Target, a serine/threonine-protein phosphatase from Mesangiospermae, possibly a single domain: MKKIFGAKKSKDAIQDATSQINKRGESVDEKIKAMDEELERYKEQIRKARPGPSQEAIKARALRLLKHRRLYEEQRNMLKDAKQAMSAMKAANKEMSSRG

Starting nanobody, numbered sequentially along the chain: QVQLQESGGGLVQAGGSLRLSCAASGSSISKYNMGWYRQAPGKQRELVAVIVFLFTGYADSVKGRFTISRDNAKNTVYLQMDSLRPEDTAVYYCNAQRFSSPDENYWGQGTQVTVSS

Co-folded model of the target and the binder:
């Protein structure tokens, strides 16, 4: 079956919202990856440090990064829910398109 | 169980503006994905604007001219329509789809928008 590329084809509202959700998801995933790489470096520094004020300072920095990462994790979860909502709307619209 | 009632339609000159309202009752709109659809005579119903969580989406034909918004305190969804064109002439319908049960779809009765050239 041959699909006519570009003819009368325009982005609908669901595609528009989905594109924004996907773009945001890629940005969030990149940030989480970067934070995970930094957390691995902190874990190594903590493992090598002697107990004391220096080690506690490194732990405090790692904890702040973990709290920051949690905010991005919450965004990622919300984006997953938004994607599911868009899929459901698309399915519902396809069912309605068979009626005038 | 949500009931939807559209208002704000009418006859407007090309280039003009209208604001449609969709008043909801029976349940909070905060539980729903909200959308505006339109149907011109002889055409299939088209989704023109949607609001889901923090995200909005628009059909290319209306992007930059139409704005969907909601006011949870008034339990109302709006469609601000600017720079109206004759091809925007249609019956406009408000739709609510439940987050937790996507097969729960509710529709208003529609409001006519007529754009004269």
């Amino acid at each position: 079956m041959k699909k006519i590329f570009g003819a009368k084809k325009s982005k609908d509202a669901i595609q528009d919202a989905t594109s924004q959700i996907n773009k945001r998801g890629e940005s969030v995933d990149e940030k989480i990856k970067a934070m995970d790489e930094e957390l691995e470096r902190y874990k190594e520094q903590i493992r090598k440090a002697r107990p004391g004020p220096s080690q506690e300072a490194i732990k405090a920095r790692a904890l702040r990064l973990l709290k920051h990462r949690r905010l991005y994790e919450e965004q990622r979860n919300m984006l997953k829910d938004a994607k599911q909502a868009m899929s459901a709307m698309k399915a519902a619209n396809k069912e309605m398109s068979s009626r005038g | 169980q949500v009931q939807l009632q559209e208002s704000g339609g009418g006859l407007v000159q090309a280039g003009g503006s209208l604001r449609l309202s969709c008043a909801a009752s029976g349940s909070s709109i905060s539980k729903y994905n909200m959308g505006w659809y339109r149907q011109a005579p002889g055409k299939q119903r088209e989704l023109v604007a949607v609001i889901v969580f923090l995200f909005t989406g628009y059909a290319d034909s209306v992007k930059g001219r139409f704005t969907i918004s909601r006011d949870n305190a008034k339990n109302t969804v709006y469609l601000q329509m600017d720079s109206l064109r004759p091809e925007d002439t249609a019956v406009y319908y408000c739709n609510a789809q439940r987050f937790s049960s996507p097969d729960e779809n509710y529709w208003g009765q529609g409001t006519q928008v007529t754009v004269s050239s």

The site is mostly helical, spanning roughly target Ser10 to Arg24 and Met78 to Gly100. It offers alanines, isoleucines and methionines for packing, with polar Asp16, Gln20, Asp81 and Asn93 among them. All structures and effects on binding here are computed, not measured. Each design is built on the template, the best sequence so far.

Design 1 combines G57N, Y58L and A59L in CDR2. Binder Gly57 grazes target Ala13, Asp16 and Ala17, Tyr58 hydrogen-bonds through its backbone to target Asp16, and Ala59 brushes target Lys11 to Ala13. Introduced into the template, the swaps produce a large loss in predicted binding. No reliable pose emerges, and the group cannot show which swap is responsible.

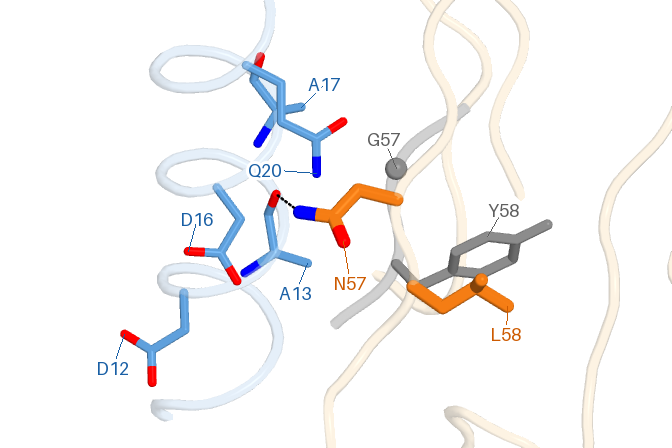
G57N and Y58L, with old side chains in gray, new ones in orange, and target residues including Ala13, Asp16 and Ala17 in blue. These views use one predicted model apiece and draw its polar contacts as dashes; the description keeps to bonds found in a majority of the models.

Design 2 makes A59V alone, where the alanine lightly touches target Lys11, Asp12 and Ala13. The prediction places it about level with the template, which stays. Valine makes the same faint contacts, suggesting a peripheral position.

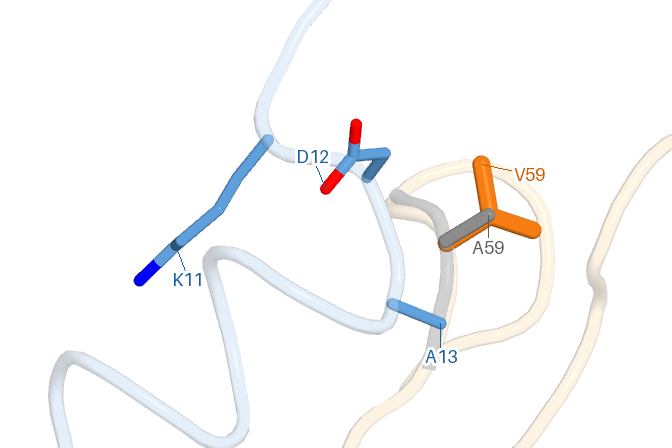
A59V beside target Lys11, Asp12 and Ala13.

Design 3 is G57Y, at the glycine facing target Ala13, Asp16 and Ala17. Predicted binding is much weaker. The complex has no dependable pose, perhaps because the ring cannot fit against the helix.

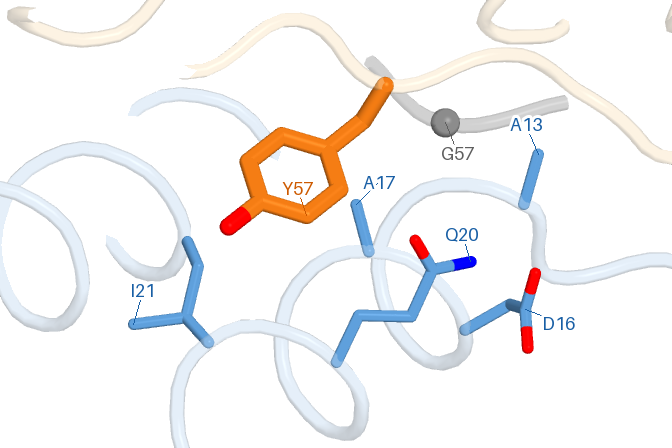
G57Y near target Ala13, Asp16, Ala17 and Gln20.

Design 4 isolates Y58L, at the tyrosine whose backbone bonds to target Asp16. The swap produces essentially no change in modelled binding and is not kept. Leucine retains the bond, as expected for a main-chain interaction.

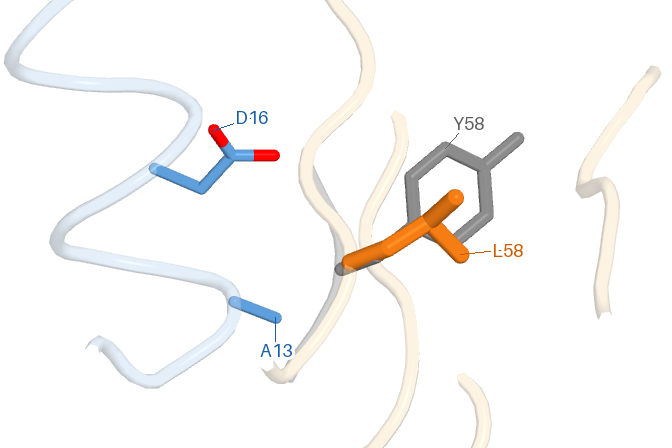
Y58L with target Ala13 and Asp16.

Design 5 is F55P. Binder Phe55 bridges both target segments, lying against Gln20, Ile21, Met78 and Leu79. The calculation puts this design below the template. Its pose is uncertain, but proline removes a broad hydrophobic surface and constrains the backbone, and either could matter.

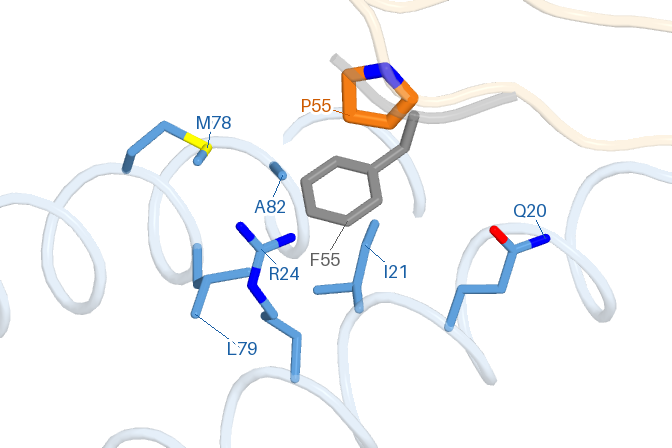
F55P laid onto the template's pose, among target Gln20, Ile21, Met78 and Leu79.

Design 6 is G57S, again at the glycine skimming target Ala13, Asp16 and Ala17. Computed binding is far weaker, and the starting sequence remains the template. No trustworthy pose is found. Since even serine is costly, the position probably needs glycine's minimal size or its backbone freedom.

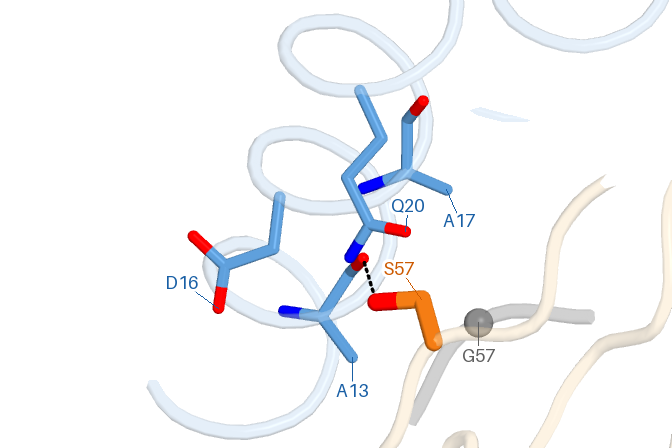
G57S facing target Ala13, Asp16, Ala17 and Gln20.

Design 7 makes Q97L in CDR3, where the glutamine rests against target Met89. The swap produces a gain in predicted binding and enters the template. Leu97 covers both target Ala88 and Met89, a nonpolar patch that plausibly suits it. Binder Asn33 also gains packing and a hydrogen bond at target Ala85, and binder Tyr37 reaches Met89, while binder Pro102 leaves Ala88.

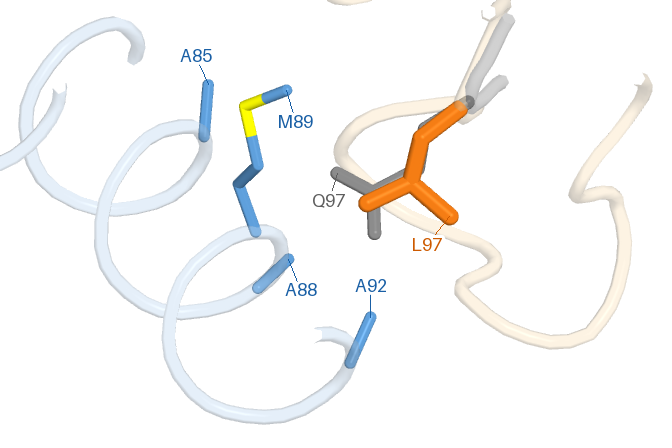
Q97L with target Ala85, Ala88, Met89 and Ala92.

Design 8 repeats A59V on the new template, with the alanine still just reaching target Lys11 to Ala13. It is predicted to be roughly level and is set aside. The valine's contacts stay slight, and new packing between binder Tyr37 and target Met96 brings no evident benefit.

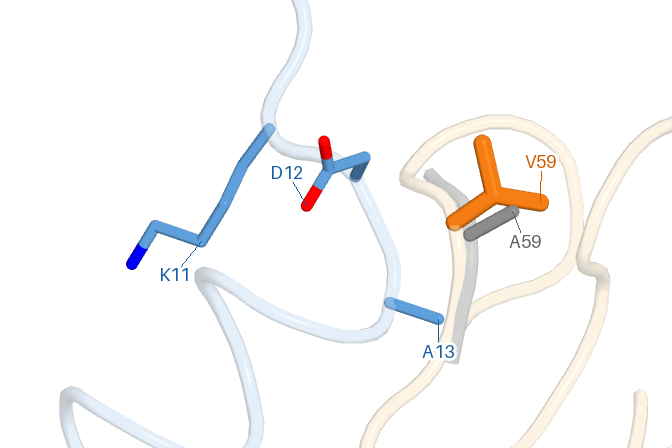
A59V next to target Lys11, Asp12 and Ala13.

Design 9 combines N33A, F53Y and F99R. Binder Asn33, in CDR1, hydrogen-bonds to the backbone of target Ala85, and both it and CDR3's Phe99 lean on that alanine. Binder Phe53 lies over target Met78, Asp81 and Ala82. Modelled binding is stronger, and all three swaps carry forward.

Tyr53 keeps the ring's packing and adds a hydrogen bond to target Asp81. Arg99 stays against Ala85, while Ala33 makes only glancing contacts. Binder Val50 and Val52 pick up target Met86 and Ala82, respectively, though binder Tyr37 and Lys63 lose some packing. The hydroxyl is a plausible contributor, but no swap is isolated.

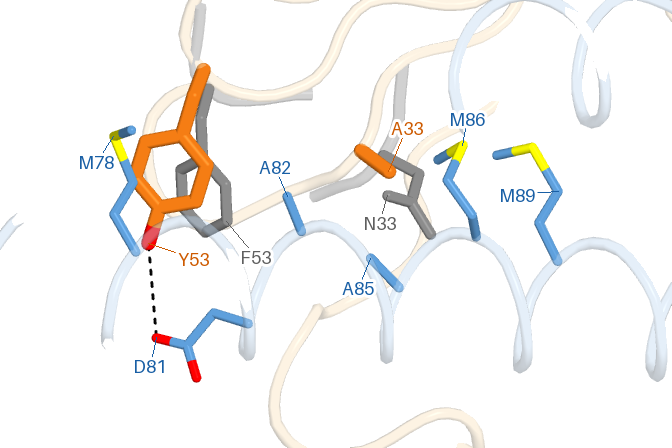
F53Y and N33A with target Met78, Asp81, Ala82, Ala85 and Met86.

Design 10 makes F55M, T56A, G57W and L97D. Binder Phe55 sits among target Gln20, Ile21, Arg24, Met78 and Leu79, and the Thr56 backbone bonds to Gln20. Gly57 skims the helix around target Asp16, and Leu97 covers target Ala88 and Met89. Together the swaps produce a large predicted loss and are dropped. No pose is reliable. Replacing the glycine may be enough, and a charge facing a nonpolar patch could add to the cost.

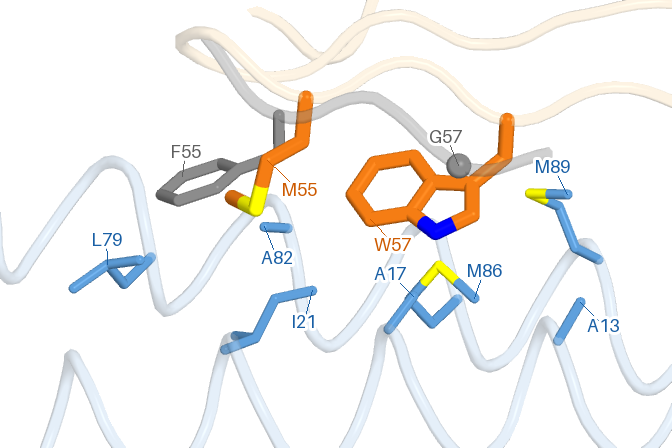
F55M and G57W among target Ala13, Ala17, Ile21, Leu79 and Met86.

Design 11 combines V52I, Y53F and L97N. Binder Val52 contacts target Ala82 and Met86, Tyr53 bonds to target Asp81, and Leu97 meets target Ala88 and Met89. The calculation places it about level with the template, which stands. All three new residues keep the packing, but the Asp81 hydrogen bond goes. Binder Asp60 also loses its bonds to target Lys11 and nears the like-charged Asp12. New packing by binder Ala33 and Leu47 may compensate, though the contacts do not clearly explain the tie.

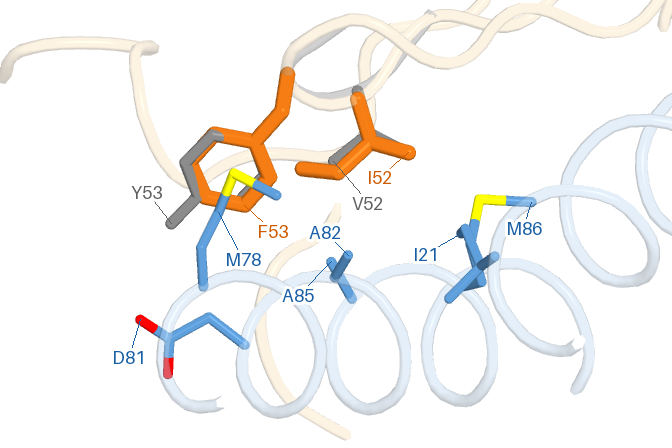
Y53F and V52I with target Met78, Asp81, Ala82 and Met86.

Design 12 makes V50T, Y53R and G57W. Binder Val50 nestles against target Ala13, Met86 and Met89, Tyr53 against target Met78, Asp81 and Ala82, and Gly57 lies near target Asp16. Predicted binding is much weaker, so the template holds. The pose shifts: Trp57 presses on target Ala13 and Ala17 and bonds to Asp16, and Arg53 forms a salt bridge with Asp81. However, Thr50 hardly reaches the methionines, and binder Tyr37, Leu47 and Val52 each lose a packing partner. The tryptophan may gain its contacts by displacing the rest of the interface.

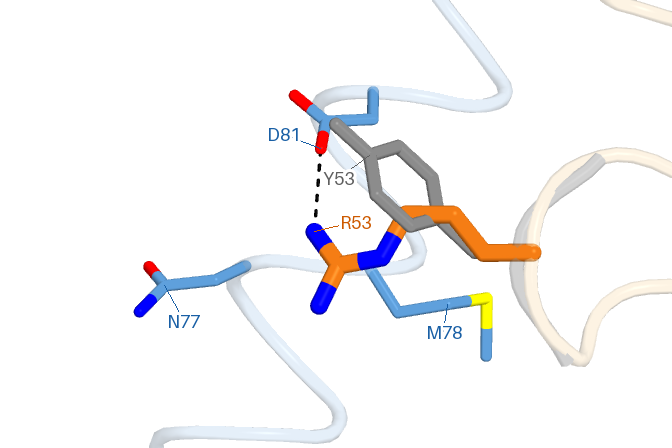
Y53R near target Asn77, Met78 and Asp81, with the old binder laid onto the new pose.

Design 13 combines T56S, A59V, L97Q and N105I. The backbone of binder Thr56 bonds to target Gln20, and Leu97 covers target Ala88 and Met89. Ala59 brushes target Lys11 to Ala13, as CDR3's Asn105 does target Ala92. The swaps produce a gain in computed binding, and this becomes the template. The restored Gln97 keeps leucine's packing and adds a hydrogen bond to the Ala88 backbone, while the other three positions keep their contacts. That bond may help, but glutamine lacked it at the start and ranked below leucine, so its value probably depends on the surrounding swaps.

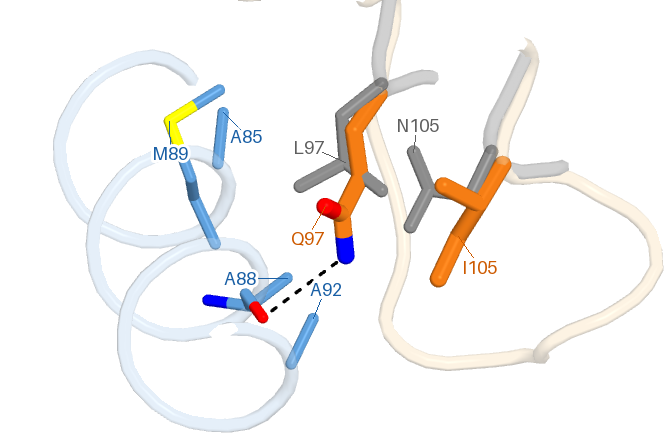
L97Q and N105I with target Ala85, Ala88, Met89 and Ala92.

Design 14 is V50L, at the CDR2 valine between target Ala13, Met86 and Met89. The prediction places it below the template. Leucine additionally reaches target Ile14 and Ala17, but binder Tyr58 loses its bond to target Asp16, and binder Asp60 approaches target Asp12. The extra bulk seems to disturb neighbouring polar interactions.

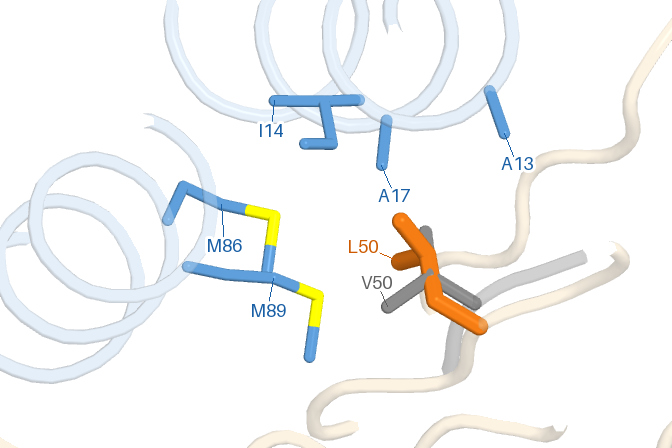
V50L among target Ala13, Ile14, Ala17, Met86 and Met89.

Design 15 makes V52I, V59T and R98Y. Binder Val52 contacts target Ala82 and Met86, Val59 grazes target Lys11 to Ala13, and CDR3's Arg98 forms a salt bridge with target Asp81. Binding is predicted to be weaker, and the swaps are dropped. Ile52 and Thr59 change little locally, but Tyr98 finds no stable partner. Binder Tyr53 also loses its Asp81 bond, and Phe55 leaves target Met78. The missing salt bridge is a likely factor, though not isolated here.

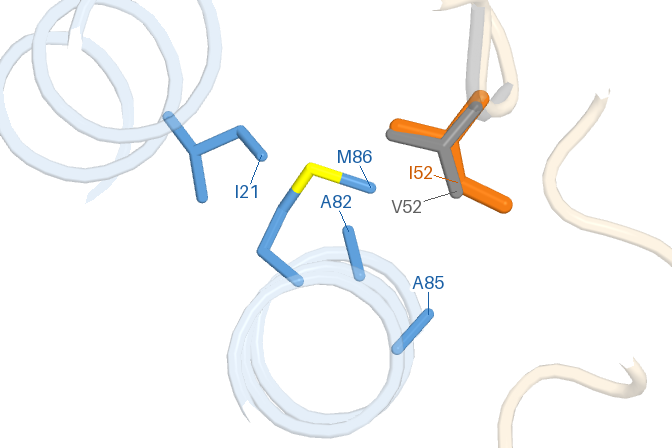
V52I with target Ile21, Ala82, Ala85 and Met86.

Design 16 is R98P alone, replacing the arginine paired with target Asp81. It produces a loss in modelled binding and is not kept. Proline only grazes target Ala88, and binder Gln97 loses its hydrogen bond there, although binder Pro102 and Ile105 settle onto target Ala92. Both replacements of Arg98 are consistent with a useful charge pair, and proline may also reshape the loop.

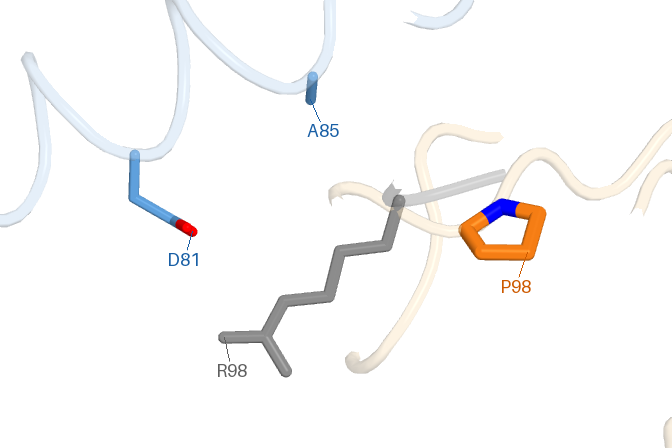
R98P near target Asp81 and Ala85.

The best overall is design 13, which carries N33A, F53Y, T56S, A59V, F99R and N105I. Its interface is confidently modelled, and its predicted binding is far stronger than the starting nanobody's.

Final sequence: QVQLQESGGGLVQAGGSLRLSCAASGSSISKYAMGWYRQAPGKQRELVAVIVYLFSGYVDSVKGRFTISRDNAKNTVYLQMDSLRPEDTAVYYCNAQRRSSPDEIYWGQGTQVTVSS

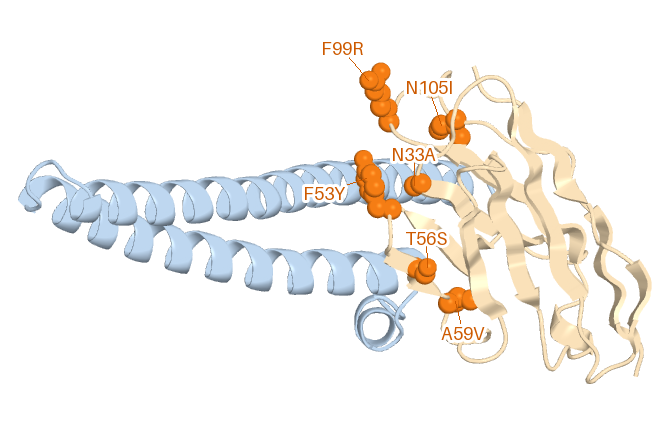
The final complex, with the target in pale blue, the binder in pale orange and side chains that differ from the start as orange spheres.

The predictions favor a binder whose CDR2 fits closely across both target segments. That means glycine at 57, compact valine at 50, a branched hydrophobic residue at 52 against target Met86, and phenylalanine at 55 spanning target Ile21, Met78 and Leu79. Binder positions 56 and 58 bond through their backbones to target Gln20 and Asp16 and, like 59, tolerate some side-chain change.

Around target Asp81, they favor arginine at binder position 98 and an aromatic ring at 53, where tyrosine adds a hydrogen bond. Position 97 suits an uncharged side chain on target Ala88 and Met89, leucine or glutamine depending on context. In the binder framework, Tyr37 holds target Asn93, Trp107 meets Met96, Leu47 covers Ala13 and Ile14, and Lys63 pairs with Asp16. The changes to avoid are any side chain at 57, extra bulk at 50, proline at 55 and loss of Arg98, even when the swap appears to add contacts.